The target is UPF0235 protein Dred_0717.

Target sequence: MFDIKEDQNGVVVKVRVQPRASKNSLAGEMEGALKVRLTAPPVDGAANEACCKFFGELFGVAKSKVEIIAGHTGRNKLVHIQGVTEKQARFILK

Starting minibinder sequence: SKRARQEMFRIYVQAFMELVEQGGSSKEEILALIGLFLELVEQIGNPTQFDVARDIARETREKAEQ

Structure prediction before any mutation:
């Protein structure tokens, strides 16, 4: 089970990004982090934007409501998603 | 609106999973709920959401058939 923390405005999810994948998808858990495959190349701006877009699509929230709050230059990131409860996130992200 | 429908995905998933997890449904009832759930998500969701809905349905079906 991956780590999720709810705050007043949404959830923070620990994410491990796998870039240059064939499609964007959820890929299970690794050491408490949610694995996410992204088609974006392994450059920080592209991967971060693709990550925010993916979670925005998944939860039906605007991309601007998804923020990388830590790990901007690494594969391990903390992602904040506004307007989502922990229960909703755990059912969708599993 | 398109965003409003896609936002409802979170609500539908939660309602579906809570219904399945409370128990008391037969295997046949769970399989029927899966069908309705997938049809709804296909109508109101985006492709990313539908992919996840299919994973949810698969896991739920496997558990019901155990």
């Amino acid at each position: 089970m991956f780590d999720i923390k709810e705050d007043q405005n949404g959830v923070v999810v620990k994410v491990r990004v796998q870039p240059r994948a064939s499609k964007n998808s959820l890929a299970g858990e690794m050491e408490g982090a949610l694995k996410v495959r992204l088609t974006a190349p392994p450059v920080d701006g592209a991967a971060n934007e693709a990550c925010c877009k993916f979670f925005g699509e998944l939860f039906g929230v605007a991309k601007s409501k998804v923020e990388i709050i830590a790990g901007h230059t690494g594969r391990n990131k903390l992602v904040h998603i506004q307007g989502v409860t922990e229960k909703q996130a755990r059912f969708i992200l599993k | 609106s398109k965003r409003a429908r896609q936002e409802m995905f979170r609500i539908y998933v939660q309602a579906f999973m809570e219904l399945v997890e409370q128990g008391g449904s037969s295997k046949e009832e769970i399989l029927a709920l899966i069908g309705l759930f997938l049809e709804l998500v296909e109508q109101i969701g985006n492709p990313t959401q539908f992919d996840v809905a299919r994973d949810i349905a698969r896991e739920t079906r496997e558990k019901a058939e155990q």

All structures and binding effects here are predicted by computation, not measured in a laboratory.

## Trial 1

Problem: Claim: the binder with Q6→H and I56→F is predicted to bind better than the starting design. Agree or disagree?

Solution: Disagree; it is predicted to bind far worse. Binder Q6, in helix 1, only grazes target F59 and G60, as I56, in helix 3, does target F91 and K94. The variant cannot be placed reliably on the target, and these faint contacts do not explain why.

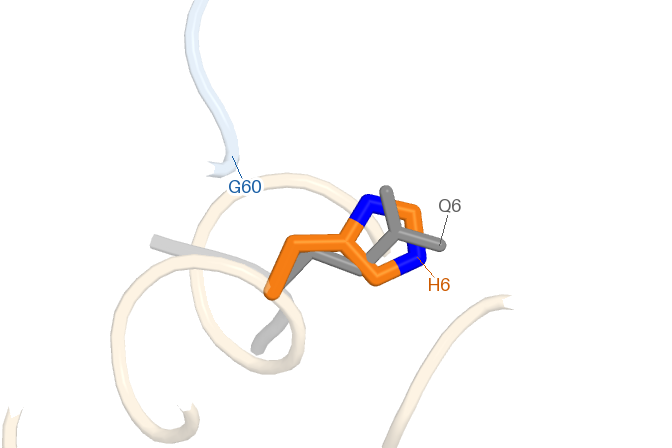
Q6→H near target G60, with the old side chain gray, the new one orange and the target blue. The close-ups each come from a single predicted structure, whose polar contacts are dashed; the discussion ignores those that don't recur across predictions.

## Trial 2

Problem: Does Q14→V strengthen or weaken the modelled complex?

Solution: It strengthens the modelled complex. Binder Q14, in helix 1, rests against target K87 and F91. Valine keeps both contacts and adds target Q88, while binder T48 gains packing against target E57. A compact, nonpolar side chain probably fits this target helix more snugly. The substitution is carried forward.

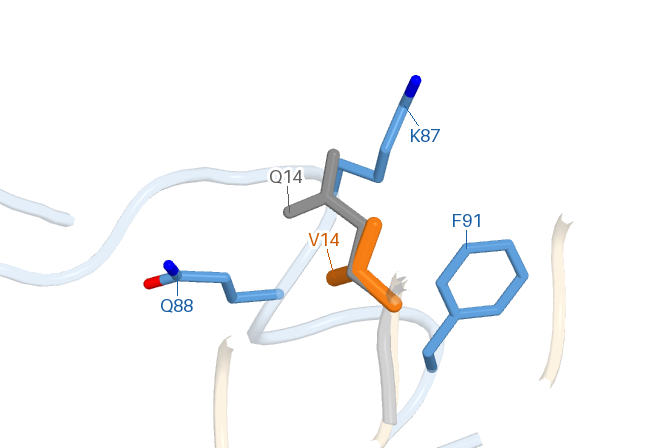
Q14→V with target K87, Q88 and F91.

## Trial 3

Problem: Tell me whether V14→W gains or loses predicted affinity against the best design so far.

Solution: It loses a great deal of predicted affinity. Tryptophan still meets target K87 and F91 but gives up valine's contact with target Q88, suggesting that the large ring cannot settle as closely. The binder keeps V14.

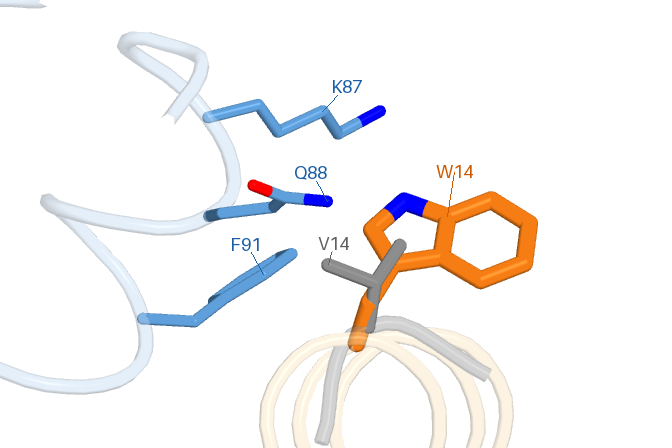
V14→W with target K87, Q88 and F91.

## Trial 4

Problem: Claim: Q6→I with I56→P improves predicted binding. Agree or disagree?

Solution: Disagree; predicted binding is far worse. Both original residues lie at the fringe of the interface, yet the variant has no dependable binding mode. Proline lacks a backbone amide hydrogen and may disturb binder helix 3, but its effect is not isolated.

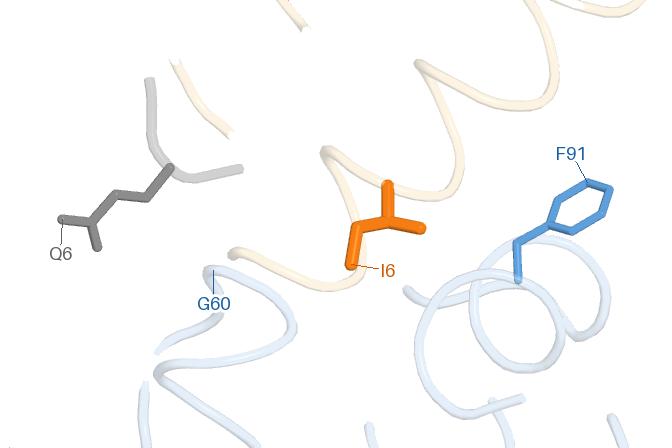
Q6→I laid onto the earlier design's pose, with target G60 and F91.

## Trial 5

Problem: Do V13→M and V14→R together strengthen or weaken the computed complex?

Solution: They weaken the computed complex greatly. In binder helix 1, V13 lies against target F91 and I92, and V14 against target K87, Q88 and F91. With both replaced, no clear arrangement emerges. Long, flexible side chains may crowd this patch, though either substitution could be responsible.

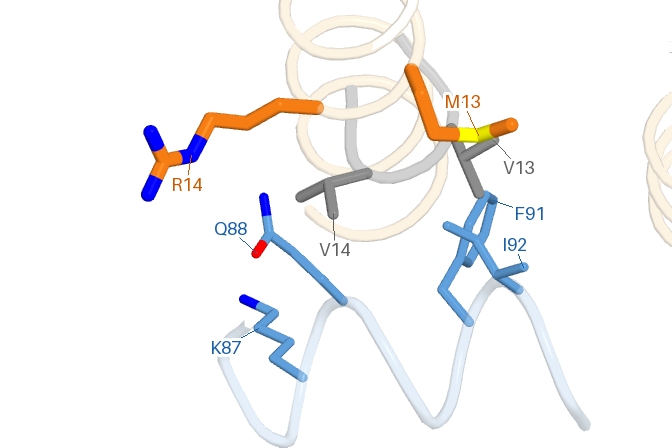
V13→M and V14→R with target K87, Q88, F91 and I92.

## Trial 6

Problem: Tell me whether the variant with N46→E and Q49→N gains or loses expected affinity.

Solution: Expected affinity drops sharply. Binder loop residue N46 hydrogen-bonds to the backbone of target E57, and Q49, in helix 3, to that of target E57 and L58. The variant's placement is uncertain. Glutamate cannot donate such a bond and asparagine may fall short, but the two effects are not separated.

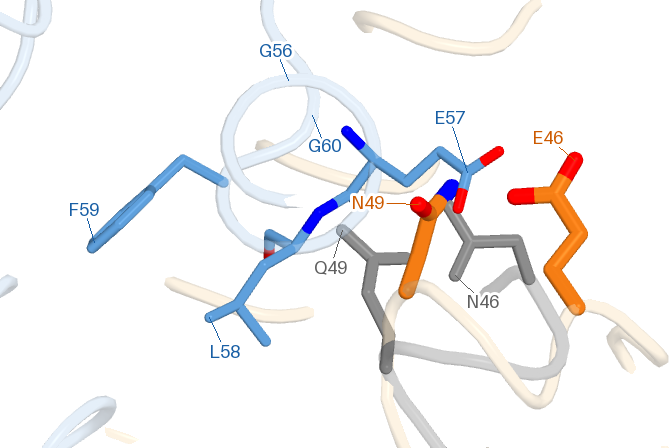
N46→E and Q49→N laid onto the earlier pose, with target G56 through G60.

## Trial 7

Problem: Claim: the E21→L variant is a better predicted binder than the best design so far. Agree or disagree?

Solution: Disagree; it is predicted to bind far worse. Binder E21, in helix 1, leans on target F91. Leucine might seem a natural partner for an aromatic ring, yet the variant finds no convincing position on the target. The contacts do not explain this loss.

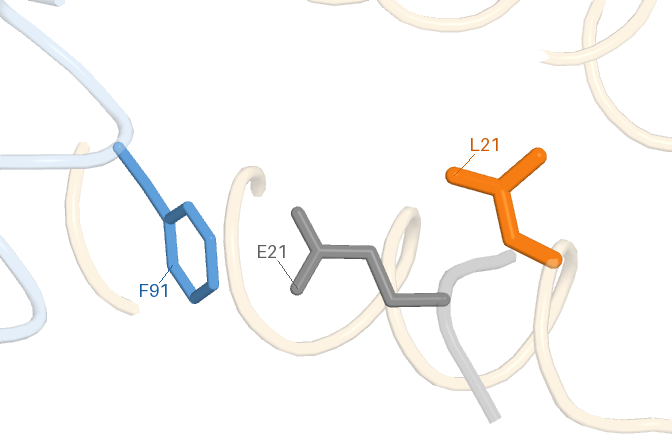
E21→L laid onto the earlier pose, beside target F91.

## Trial 8

Problem: Does E59→R strengthen or weaken the predicted complex?

Solution: It weakens the predicted complex. Binder E59, in helix 3, forms a salt bridge with target K94, whereas arginine makes only a hydrogen bond to that residue's backbone. Binder N46 also loses its packing against target E57, and binder T48 its hydrogen bond to it. Trading opposite charges for like ones is the likely cost.

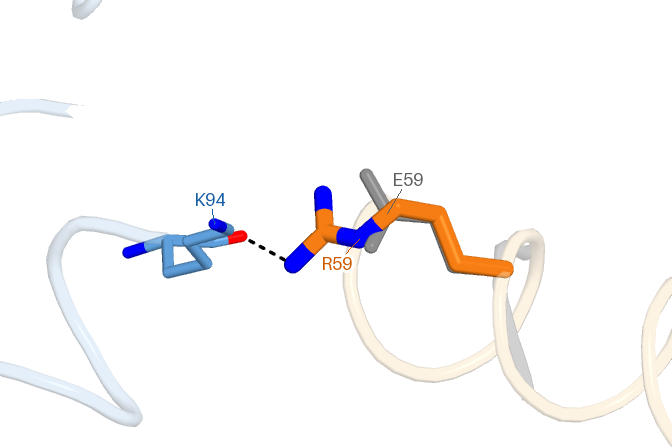
E59→R beside target K94.

## Trial 9

Problem: Tell me whether the variant with E7→S and V52→F gains or loses computed affinity.

Solution: It loses computed affinity heavily. Binder E7, in helix 1, merely brushes target F59 and G60, while V52, in helix 3, sits against target L58. The variant yields no trustworthy complex. Phenylalanine may be too bulky here, although the serine could also contribute.

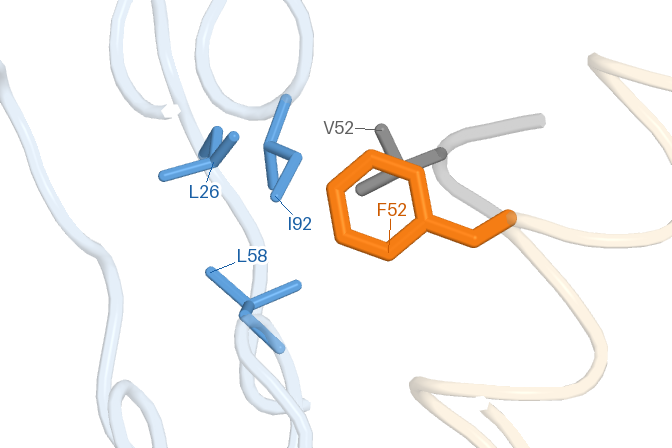
V52→F with target L26, L58 and I92.

## Trial 10

Problem: Claim: R10→W improves modelled binding. Agree or disagree?

Solution: Disagree; modelled binding is far worse. Binder R10, in helix 1, lies against target F59, V84, Q88 and I92, and hydrogen-bonds to target Q88 and the backbone of target F59 and G83. With tryptophan, the binding mode is unresolved. Its broad, rigid ring probably cannot fit where a flexible arginine can.

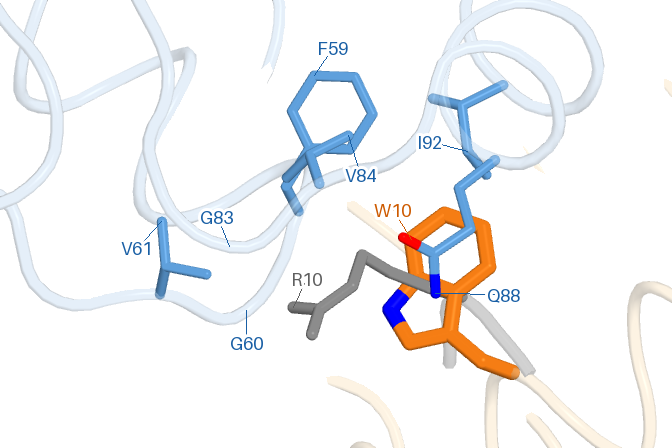
R10→W with target residues including F59, G83, Q88 and I92.

## Trial 11

Problem: Does V52→N strengthen or weaken the modelled complex?

Solution: It weakens the modelled complex severely. Binder V52 makes a nonpolar contact with target L58, and the asparagine variant cannot be positioned with confidence. Burying an amide against leucine would cost hydrogen bonds to water, which suggests that this position needs a well-fitting hydrophobic group.

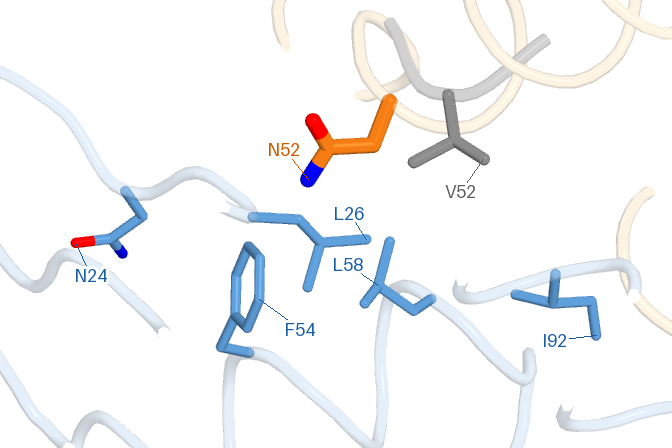
V52→N with target N24, L26, F54, L58 and I92.

## Trial 12

Problem: Tell me whether the V13→F variant gains or loses predicted affinity.

Solution: It loses predicted affinity by a wide margin. Binder V13 nestles against target F91 and I92, whereas the variant has no reliable placement. Both side chains are hydrophobic, so size or shape is the likely difficulty.

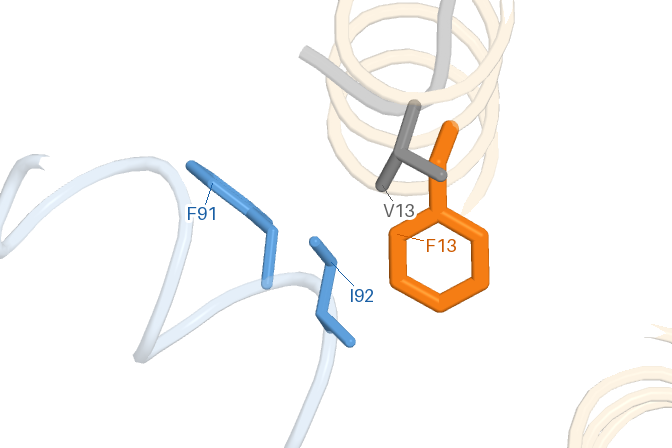
V13→F with target F91 and I92.

## Trial 13

Problem: Claim: D51→Q with I56→D is expected to improve on the best design so far. Agree or disagree?

Solution: Disagree; it is expected to bind far worse. Binder D51, in helix 3, forms a salt bridge with target K23, which neutral glutamine cannot make. Aspartate meanwhile puts a charge at nonpolar binder position 56. Either change could explain why no clear complex emerges.

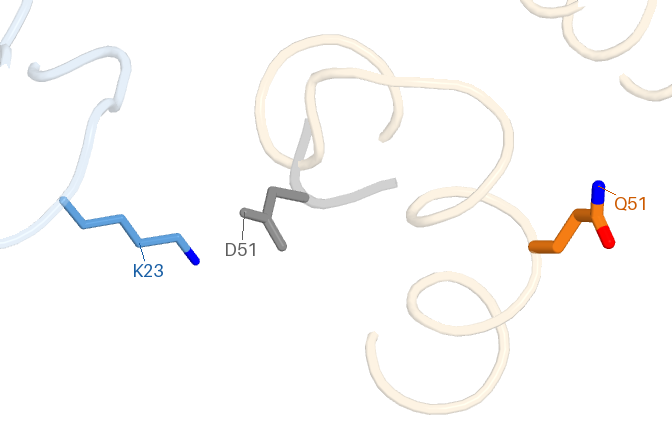
D51→Q laid onto the earlier pose, beside target K23.

## Trial 14

Problem: Does V13→L strengthen or weaken the computed complex?

Solution: It weakens the computed complex greatly. Leucine still touches target F91 and I92, but packing disappears elsewhere: binder R10 with target F59, binder E21 with target F91, and binder N46 with target E57. Even one extra carbon, differently branched, appears to shift how the binder sits.

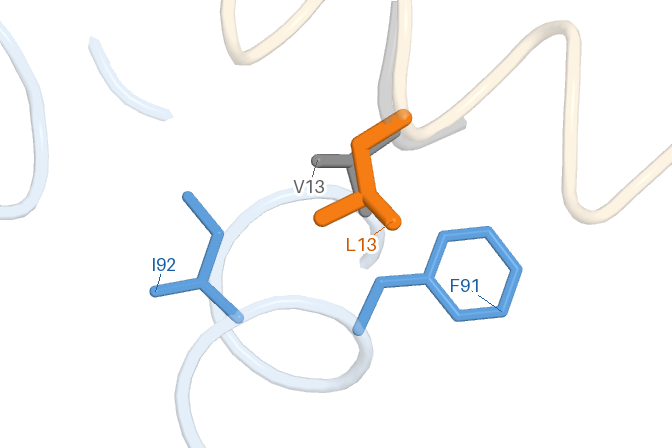
V13→L with target F91 and I92.

## Trial 15

Problem: Tell me whether the R10→P variant gains or loses predicted affinity.

Solution: It gains predicted affinity. Proline keeps arginine's packing against target F59, Q88 and I92, but loses its hydrogen bonds and its contact with target V84. Binder N46 and T48 also stop packing against target E57. Although proline often strains a helix, a compact nonpolar fit seems to matter more here. R10→P joins Q14→V in the best design so far.

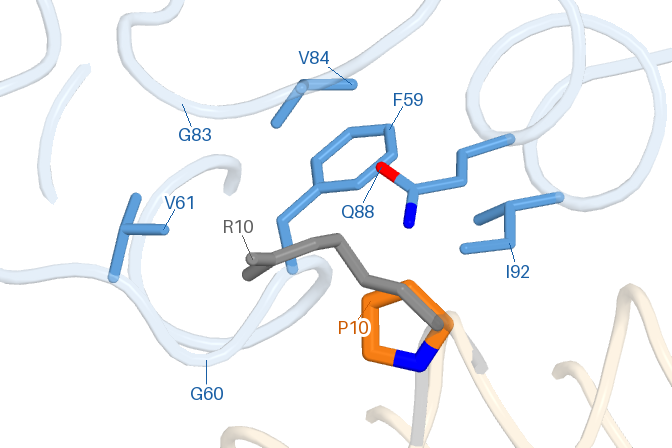
R10→P with target residues including F59, V84, Q88 and I92.

## Trial 16

Problem: Claim: E18→A with T48→V makes a better predicted binder. Agree or disagree?

Solution: Disagree; it is predicted to bind worse. Binder E18, in helix 1, forms a salt bridge with target K87, while alanine makes no lasting contact. In helix 3, V48 meets target F54 and L58 as threonine does. Binder E21 also loses its packing against target F91. The missing salt bridge is a plausible cause, though it is not tested alone.

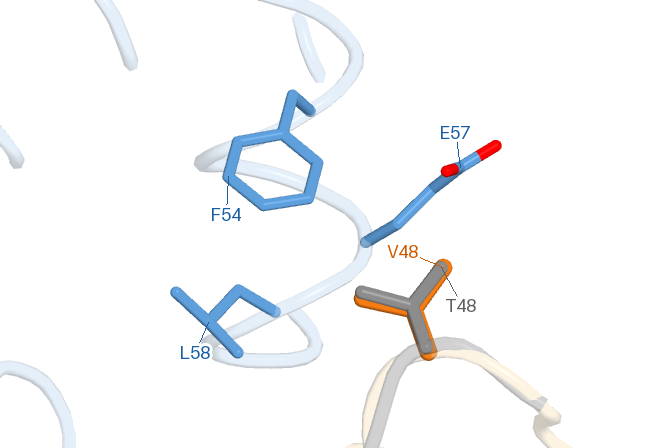
T48→V with target F54, E57 and L58.

## Trial 17

Problem: Does I56→K strengthen or weaken the modelled complex?

Solution: It weakens the modelled complex drastically. Binder I56 only skims target F91, yet lysine leaves the binder's position in doubt. Direct contact explains little, so isoleucine may instead support the binder's own fold.

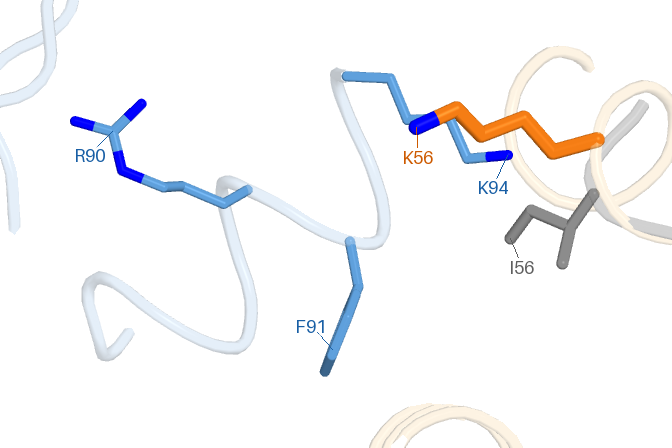
I56→K laid onto the earlier pose, with target R90, F91 and K94.

## Trial 18

Problem: Tell me whether the variant with Q6→S and E7→R gains or loses computed affinity.

Solution: It gains computed affinity. Binder Q6 grazes target E57, F59 and G60, and serine grazes only the latter two. Binder position 7 brushes target G60 both before and after. These contacts do not explain the gain, and neither substitution can take the credit alone. Both are carried forward.

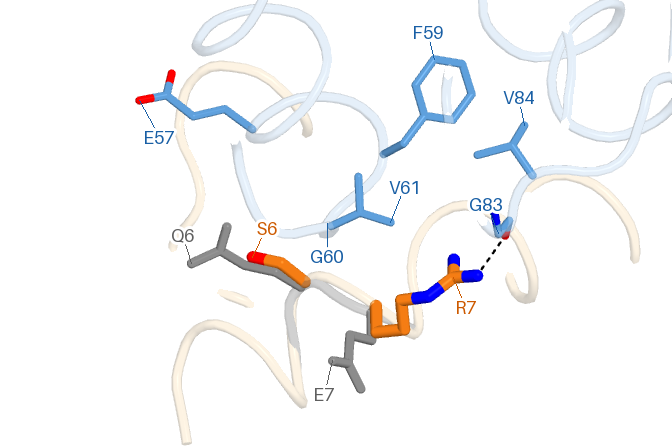
Q6→S and E7→R with target residues including E57, F59 and G60.

## Trial 19

Problem: Claim: S6→N with V52→T binds better in prediction than the best design so far. Agree or disagree?

Solution: Disagree; predicted binding is far worse. Binder S6 scarcely reaches target F59 and G60, while V52 rests on target L58. The variant has no settled binding mode. Threonine resembles valine in shape but carries a hydroxyl, so polarity may hurt as it seems to with V52→N, though S6→N may share the blame.

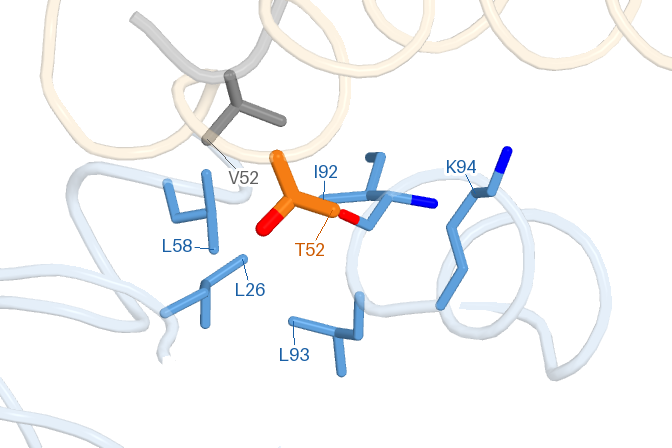
V52→T laid onto the earlier pose, with target residues including L26, L58 and I92.

## What the predictions favor

The overall best design carries Q6→S, E7→R, R10→P and Q14→V. Its interface is modelled with confidence, and it is predicted to bind far better than the starting design.

Final sequence: SKRARSRMFPIYVVAFMELVEQGGSSKEEILALIGLFLELVEQIGNPTQFDVARDIARETREKAEQ

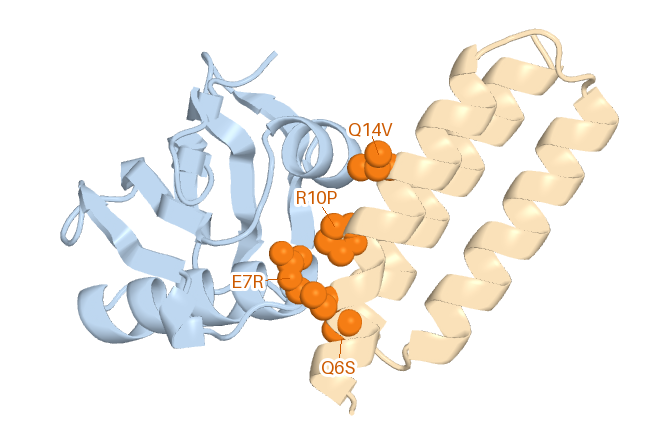
The final complex, with the target pale blue, the binder pale orange and the side chains that differ from the start as orange spheres.

In binder helix 1, the predictions favor compact, nonpolar side chains, P10, V13 and V14, against the target patch formed by F59, K87, Q88, F91 and I92. Binder F9, M17 and E21 extend that packing, and S6 and R7 are favored as a pair at its edge. In helix 3, binder T48 and V52 cover target L58, with position 52 apparently needing a small hydrophobic side chain.

Around this core, the favored design keeps binder amides N46 and Q49 for hydrogen bonds to the target backbone, and acidic E18, D51 and E59 opposite target K87, K23 and K94, respectively. Of these, only E59 is tested alone.

The predictions argue against larger side chains at binder positions 13 and 14, tryptophan at 10, leucine at 21, polar groups at 52, a positive charge at 59, and replacing I56.